Fitting a nanobody to the bleomycin resistance protein

This site on the bacterial bleomycin resistance protein poses a mixed chemical problem. Aromatic rings and histidines lie across its strands and loops, with acidic side chains close beside them. A binder has to cover the rings, which tend to favor burial, while leaving the polar groups with either water or a new partner.

The target sequence is: MGLGAITPILRCFDEAKTREFFLDFLGFQVDWEHRFEDGLPLYMQVSRDGCVLHLSEHHGDCSPGAALRITTSDVDAYQRELIAKQYKNARPGVEEVPWGGREMTVRDPSGNRLVFVNRQPEIPD

The starting nanobody is: EVQLVESGGGLVQAGGSLRLFCAASGFTFNPFLMAWLRQAPGKRREWVAMILIPGATEYADSVKDRFTISRDNAKNTVSLQMNSLKPEDTAIYFCAATTNPKRSRVKDLAHWGQGTQVTVSS

Structure prediction before any mutation:
């Protein structure tokens, strides 16, 4: 039996900017959020389709500056969705890479990089 | 049946150390959050330390840098190492837990132990 999908934990520093980026711009939804008491750091789970992330403001919980590669069925369609929102803090483009794929890179407000790539077709038997 | 059982309390001189333990049983899954709270005579119960199942911790300002919370998910235990104890730390110490992230604020903690007495003499 193999390992399953991952749930990355991303370091975040500014709640308002993080919500704006992940929810309003990238179109993720909040599944749940935790704050032990007012004024303490936020920890939350966000998701879109099959992509689940944890976002943590806790000091030392995880290192800032993570990079994730996230598969999508159509990176060009997703890029068009994001551009249509006219978000002034990011206008990502799709780049062709030397190994033959198309990728879209965005940086969140905490310095994490998200690279959206098309899902590779399954190879026939 | 969910149970939380504290141990390790006792009498200690100011400046000394004590380690509390909390054994959790009856949970189908390890709790999302475990915490230590304390109640001194005539005072409201206050939280002291919390730890999430992924490992994040927070401490009340009054104990920061003196107390350390840790958990062992394999044994389903949480501990509180208390150093540089002061008479003001005298209280009944409670272990508490919740499995539901959506009801995980300090005021919403669902499961509680019976408490263990810590007395710090001057």
């Amino acid at each position: 039996m193999g390992l399953g999908a991952i749930t990355p934990i991303l370091r975040c520093f500014d709640e308002a900017k993080t919500r704006e980026f992940f929810l309003d711009f990238l179109g993720f939804q909040v599944d749940w959020e935790h704050r032990f008491e007012d004024g303490l750091p936020l920890y939350m789970q966000v998701s879109r389709d099959g992509c689940v992330l944890h976002l943590s403001e806790h000091h030392g919980d995880c290192s800032p500056g993570a990079a994730l590669r996230i598969t999508t069925s159509d990176v060009d369609a997703y890029q068009r969705e994001l551009i249509a929102k006219q978000y002034k803090n990011a206008r990502p483009g799709v780049e062709e890479v030397p190994w033959g794929g198309r990728e879209m890179t965005v940086r969140d407000p905490s310095g994490n990089r998200l690279v959206f790539v098309n899902r590779q077709p399954e190879i026939p038997d | 049946e969910v149970q939380l059982v504290e141990s390790g309390g006792g009498l200690v001189q100011a400046g000394g150390s004590l380690r509390l333990f909390c054994a959790a049983s009856g949970f189908t899954f390890n709790p999302f959050l475990m915490a230590w709270l304390r109640q001194a005579p005539g005072k409201r119960r206050e939280w002291v330390a919390m730890i999430l199942i992924p490992g994040a911790t927070e401490y009340a300002d009054s104990v920061k840098d003196r107390f350390t919370i840790s958990r062992d998910n394999a044994k389903n235990t949480v501990s509180l190492q208390m150093n540089s104890l002061k008479p003001e730390d005298t209280a009944i110490y409670f272990c508490a837990a919740t499995t539901n992230p959506k009801r995980s604020r300090v005021k919403d903690l669902a499961h509680w132990g019976q408490g263990t007495q810590v007395t710090v003499s001057s």

Every structure and effect described here is computed, and none has been confirmed by experiment. Residues are numbered sequentially along each chain, without an antibody numbering scheme. Each variant is made from the running best, which is initially the starting nanobody.

The first variant changes V to W at position 106, in the binder's CDR3 loop. The valine rests against target F36, and their backbones share a hydrogen bond. The mutation increases the binder's predicted affinity and becomes part of the running best. Tryptophan keeps both interactions and also lies against target E37, forming a hydrogen bond with it. Nearby, binder R105 gains a salt bridge to E37, while binder L109 loses touch with F36. The indole probably suits this spot because it offers both a broad surface and a hydrogen bond donor where an aromatic residue adjoins an acidic one.

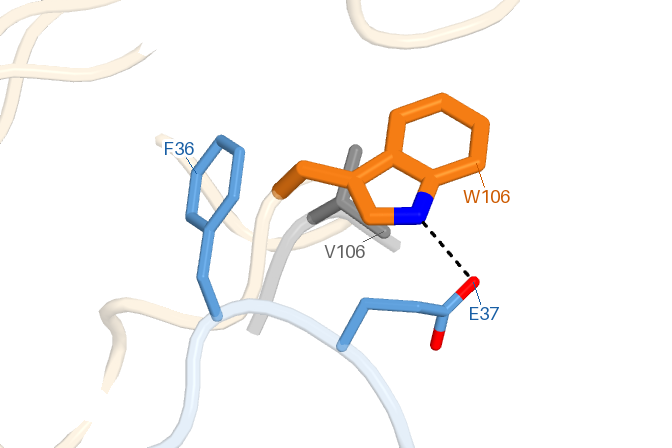
V to W at position 106 beside target F36 and E37, with the old side chain in gray, the new one in orange and target residues in blue. The close-ups each come from a single predicted structure, whose polar contacts are dashed; the text follows the consensus of the predictions, so the two can differ.

In CDR2, the next variant changes L to W at position 52, where leucine contacts target H34, Y43 and H58. As far as binding goes, this mutation is predicted to be detrimental, so leucine stays. Tryptophan keeps those neighbors and reaches target D61, but binder A56 loses its own contact with D61. The larger ring may simply compete for space that is already in use.

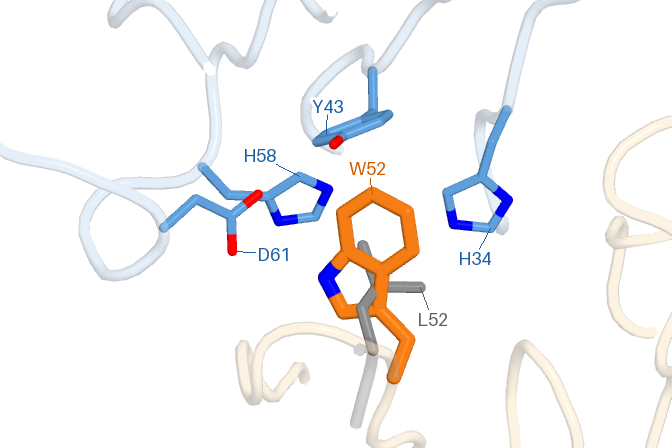
L to W at position 52, with target H34, Y43, H58 and D61.

Back in CDR3, S to N at position 104 replaces a serine that sits against target H34 and hydrogen bonds to it. The predicted effect on binding is strongly unfavorable, and serine is retained. The variant has no reliably modelled position on the target, so its contacts cannot be read. Asparagine can form hydrogen bonds too, but may be too large to reproduce this one.

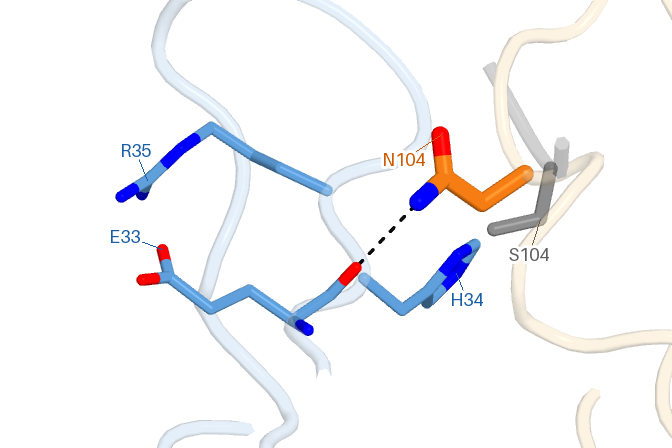
S to N at position 104, with target E33, H34 and R35.

Another variant changes M to Y at position 50, a CDR2 residue that leans on target F36. The change raises predicted affinity, and Y50 joins W106 in the running best. Tyrosine still meets F36 and adds packing and a hydrogen bond with target H58, which binder L52 and E58 no longer touch. Binder L109 returns to F36, and binder W47 regains a hydrogen bond to target E37 seen in the starting design. The likely advantage is that one side chain now serves both a nonpolar ring and a polar histidine.

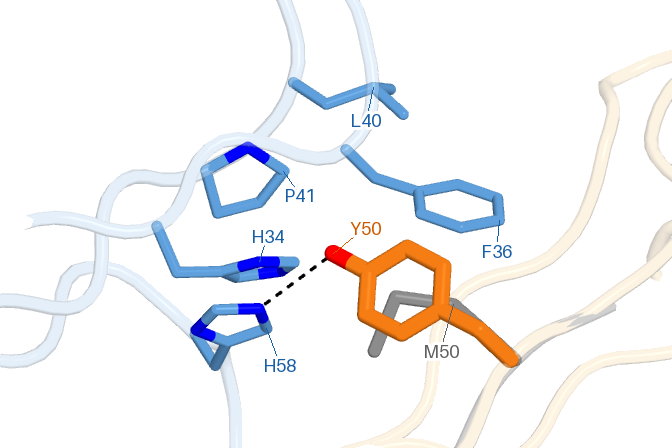
M to Y at position 50, with target H34, F36, L40, P41 and H58.

Next comes S to Y at position 104, again replacing the hydrogen bond partner of target H34. For predicted binding, this is highly detrimental, and the running best is unchanged. No dependable arrangement of the complex emerges. Tyrosine has a hydroxyl, as serine does, but carries it much farther from the backbone on a ring that may not fit.

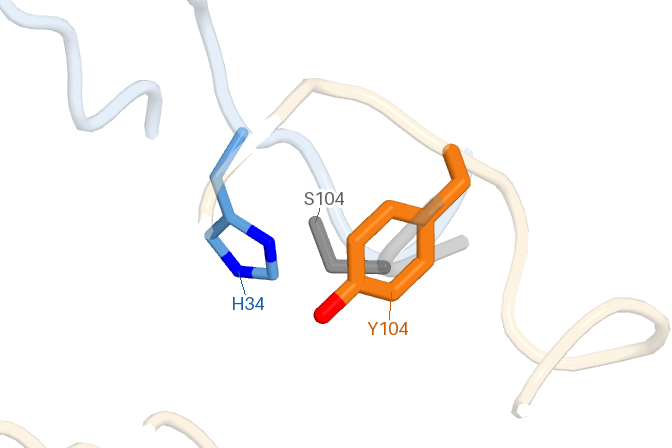
S to Y at position 104, overlaid on the earlier design's pose, with target H34.

With S to K at position 104, the same serine beside target H34 gives way to a flexible, positively charged chain. The computed effect is very unfavorable for binding, and the mutation is dropped. The binder's placement is again uncertain. Although the site is acidic, a positive charge apparently cannot make up for the loss of serine's close fit.

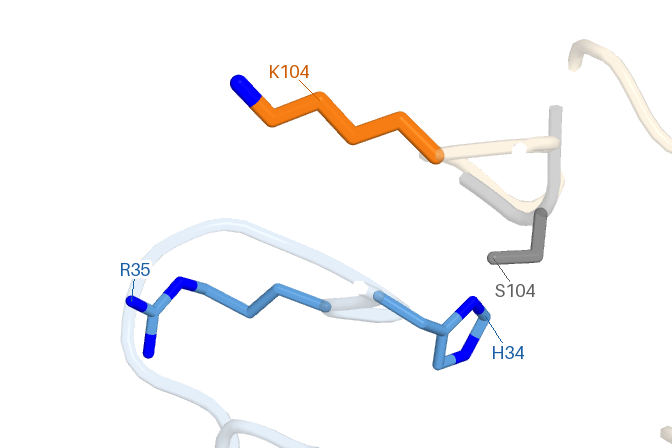
S to K at position 104, with target H34 and R35.

In CDR1, F to Q at position 32 replaces a ring that lies against target W32 and H34. This sharply decreases predicted affinity, so phenylalanine stays. Glutamine only grazes H34 and leaves W32 altogether. Binder K102 also loses W32 and binder W47 loses its bond to target E37, although binder A56 picks up target Y43. A flexible amide is probably a poor substitute for a flat, nonpolar face against these rings.

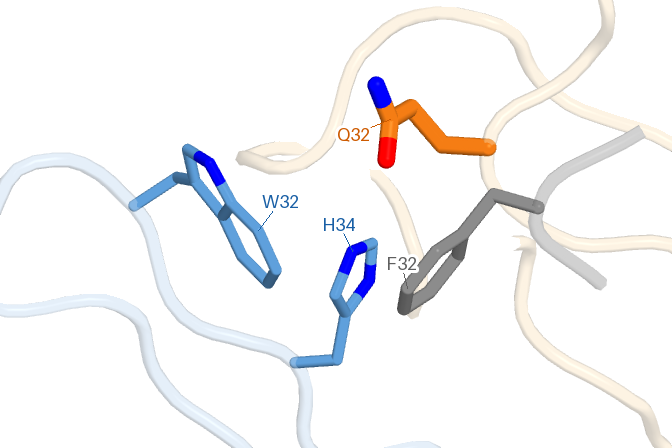
F to Q at binder position 32, with target W32 and H34.

The mutation R to D at position 105 reverses a charge in CDR3, where the running best has a salt bridge to target D38. Binding is expected to suffer greatly, and arginine is kept. The modelled complex is too uncertain to supply new contacts. A reasonable inference is that aspartate both removes the salt bridge and repels the target's E37 and D38.

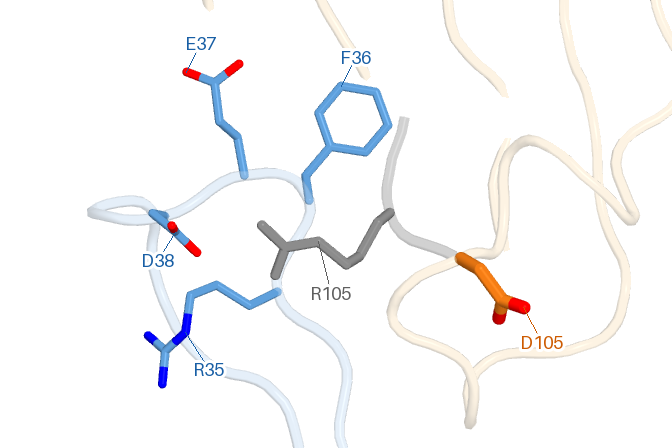
R to D at position 105, overlaid on the earlier design's pose, with target R35, F36, E37 and D38.

In CDR2, G to R at position 55 alters a glycine with no consistent target contact. The predicted effect on binding is about neutral, and the running best keeps glycine. Arginine finds no lasting partner either, which suggests that added positive charge does little unless it is placed near an acid.

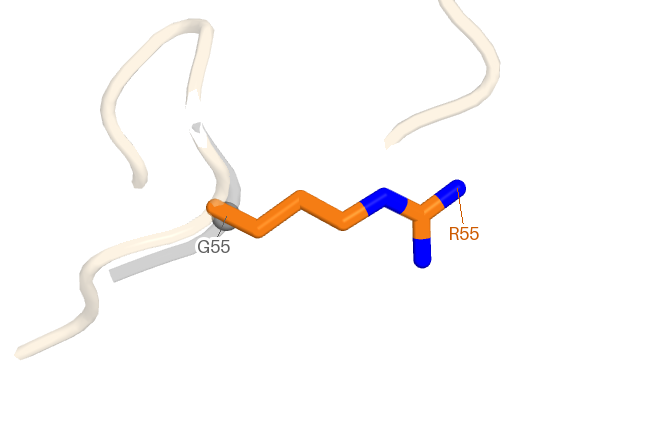
G to R at position 55, with no target residue close enough to be drawn.

The next variant changes K to G at position 102, removing a CDR3 side chain that rests on target W32. Predicted affinity hardly changes, and the mutation is not carried forward. Glycine just brushes target E33, and the bond between binder W47 and target E37 disappears. Neither that bond nor the lysine's packing seems essential, so a visible contact need not be an important one.

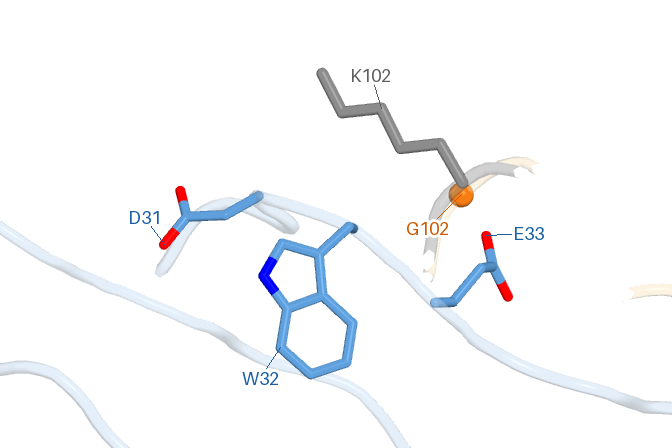
K to G at position 102, with target D31, W32 and E33.

In CDR1, L to F at position 33 enlarges a side chain that touches target F36. As far as modelled binding goes, this is severely detrimental, and leucine remains. Phenylalanine contacts both H34 and F36 on the target, while binder F32 reaches target Y43 and binder P54 reaches target I9. Meanwhile, binder L109 loses F36 and binder W47 loses its bond to E37. These contacts alone do not explain so large a drop, though the ring may force its neighbors into a poorer fit.

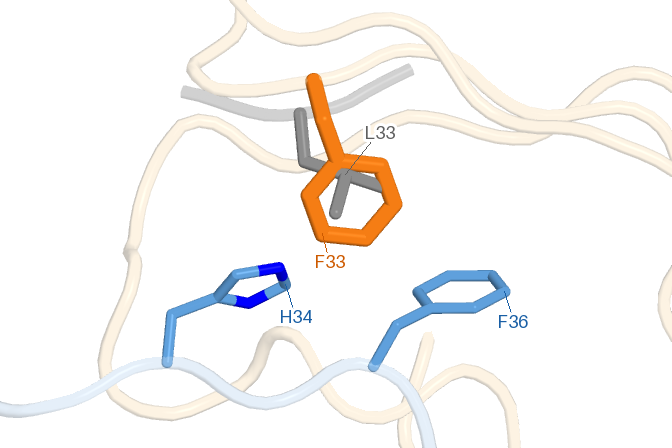
L to F at position 33, with target H34 and F36.

The mutation S to L at position 104 puts a nonpolar side chain in place of the serine bonded to target H34. Its predicted effect is strongly unfavorable for binding, so it is set aside. Once more, the binder cannot be placed with confidence. Amide, aromatic, charged and aliphatic replacements all fare badly, and all are larger than serine. Limited room is a plausible common cause, although these variants cannot separate size from the loss of serine's hydrogen bond.

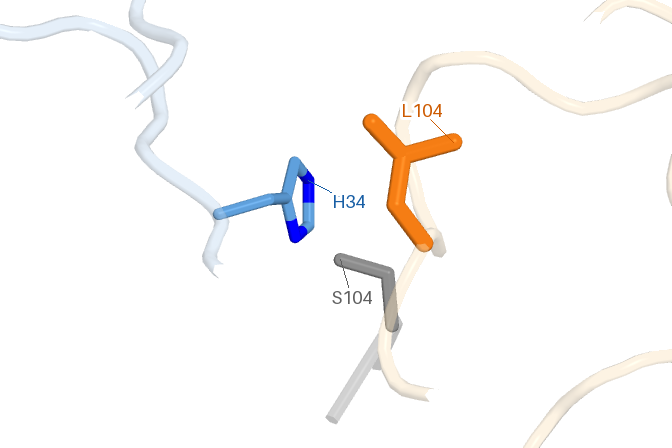
S to L at position 104, with target H34.

Farther along CDR3, K to E at position 107 reverses the charge of a lysine with no stable partner on the target. The change leaves predicted affinity about where it was, and lysine stays. Glutamate makes only glancing contact with target F36. The contrast with position 105 suggests that charge matters most where it is directly paired.

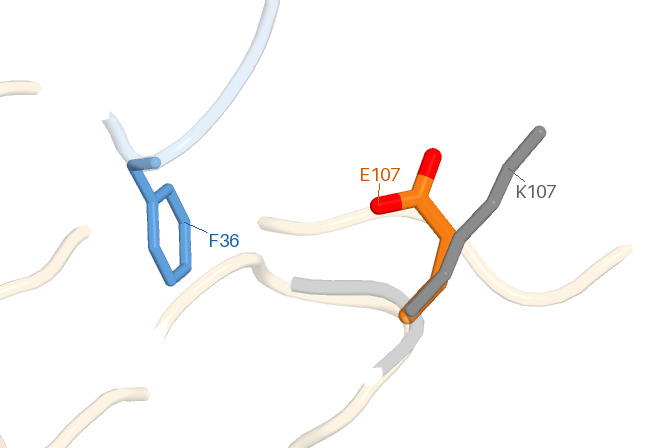
K to E at position 107, with target F36.

In CDR2, P to F at position 54 replaces a proline that sits against target Y43. For binding, the mutation is predicted to be beneficial, and it enters the running best. Phenylalanine keeps Y43 and extends to the target's W32 and H54, while binder R105 settles against target E37. The ring probably helps by covering more of an aromatic patch than proline can reach.

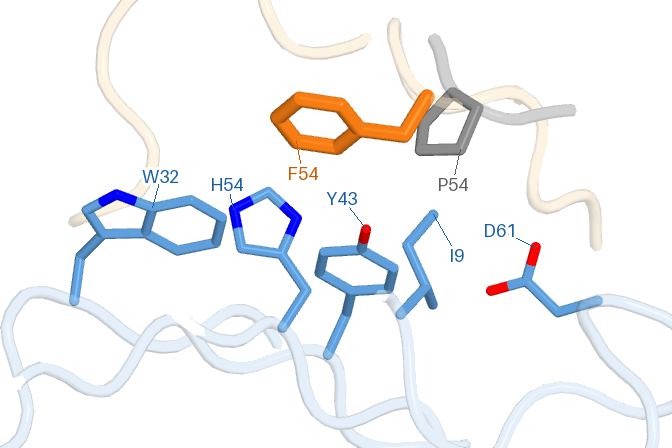
P to F at binder position 54, with target I9, W32, Y43, H54 and D61.

The mutation L to I at position 52 moves the branch point of a CDR2 side chain that now touches target H34 and Y43. The computed effect on binding is roughly neutral, so leucine is kept. Isoleucine holds on to Y43 but loses H34. Taken with the tryptophan variant, this suggests that the position tolerates a change of shape more readily than a large increase in bulk.

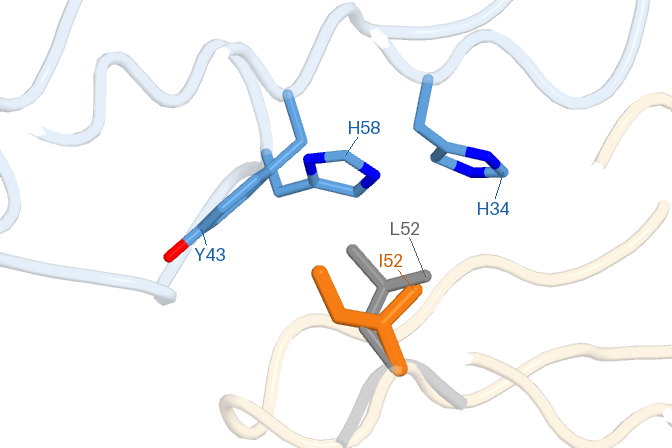
L to I at position 52, with target H34, Y43 and H58.

The best design overall combines V to W at position 106, M to Y at position 50 and P to F at position 54. Its predicted binding is far better than that of the starting nanobody, though confidence in the modelled interface is only moderate.

Its sequence is: EVQLVESGGGLVQAGGSLRLFCAASGFTFNPFLMAWLRQAPGKRREWVAYILIFGATEYADSVKDRFTISRDNAKNTVSLQMNSLKPEDTAIYFCAATTNPKRSRWKDLAHWGQGTQVTVSS

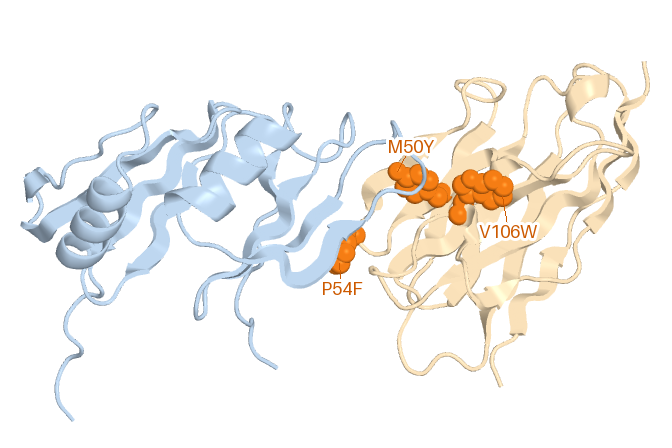
The whole final complex, with the target in pale blue, the binder in pale orange and the side chains that differ from the start as orange spheres.

The predictions favor a binder that meets this target's rings with well-placed rings of its own. Phenylalanines at binder positions 32 and 54 together cover target W32, H34, Y43 and H54. Around target F36, the preferred aromatics also form hydrogen bonds: tyrosine at 50 to target H58, and tryptophan at 106 to target E37. In CDR3, the predictions also favor keeping the small serine at 104 against target H34 and the positive arginine at 105 paired with target D38.

Binder positions 33 and 52 appear best served by medium-sized aliphatic side chains, while 55, 102 and 107 tolerate the mutations tried. The changes to avoid, on this computed evidence, are larger residues at 104, an acid at 105, loss of the ring at 32, and bulky aromatics at 33 or 52.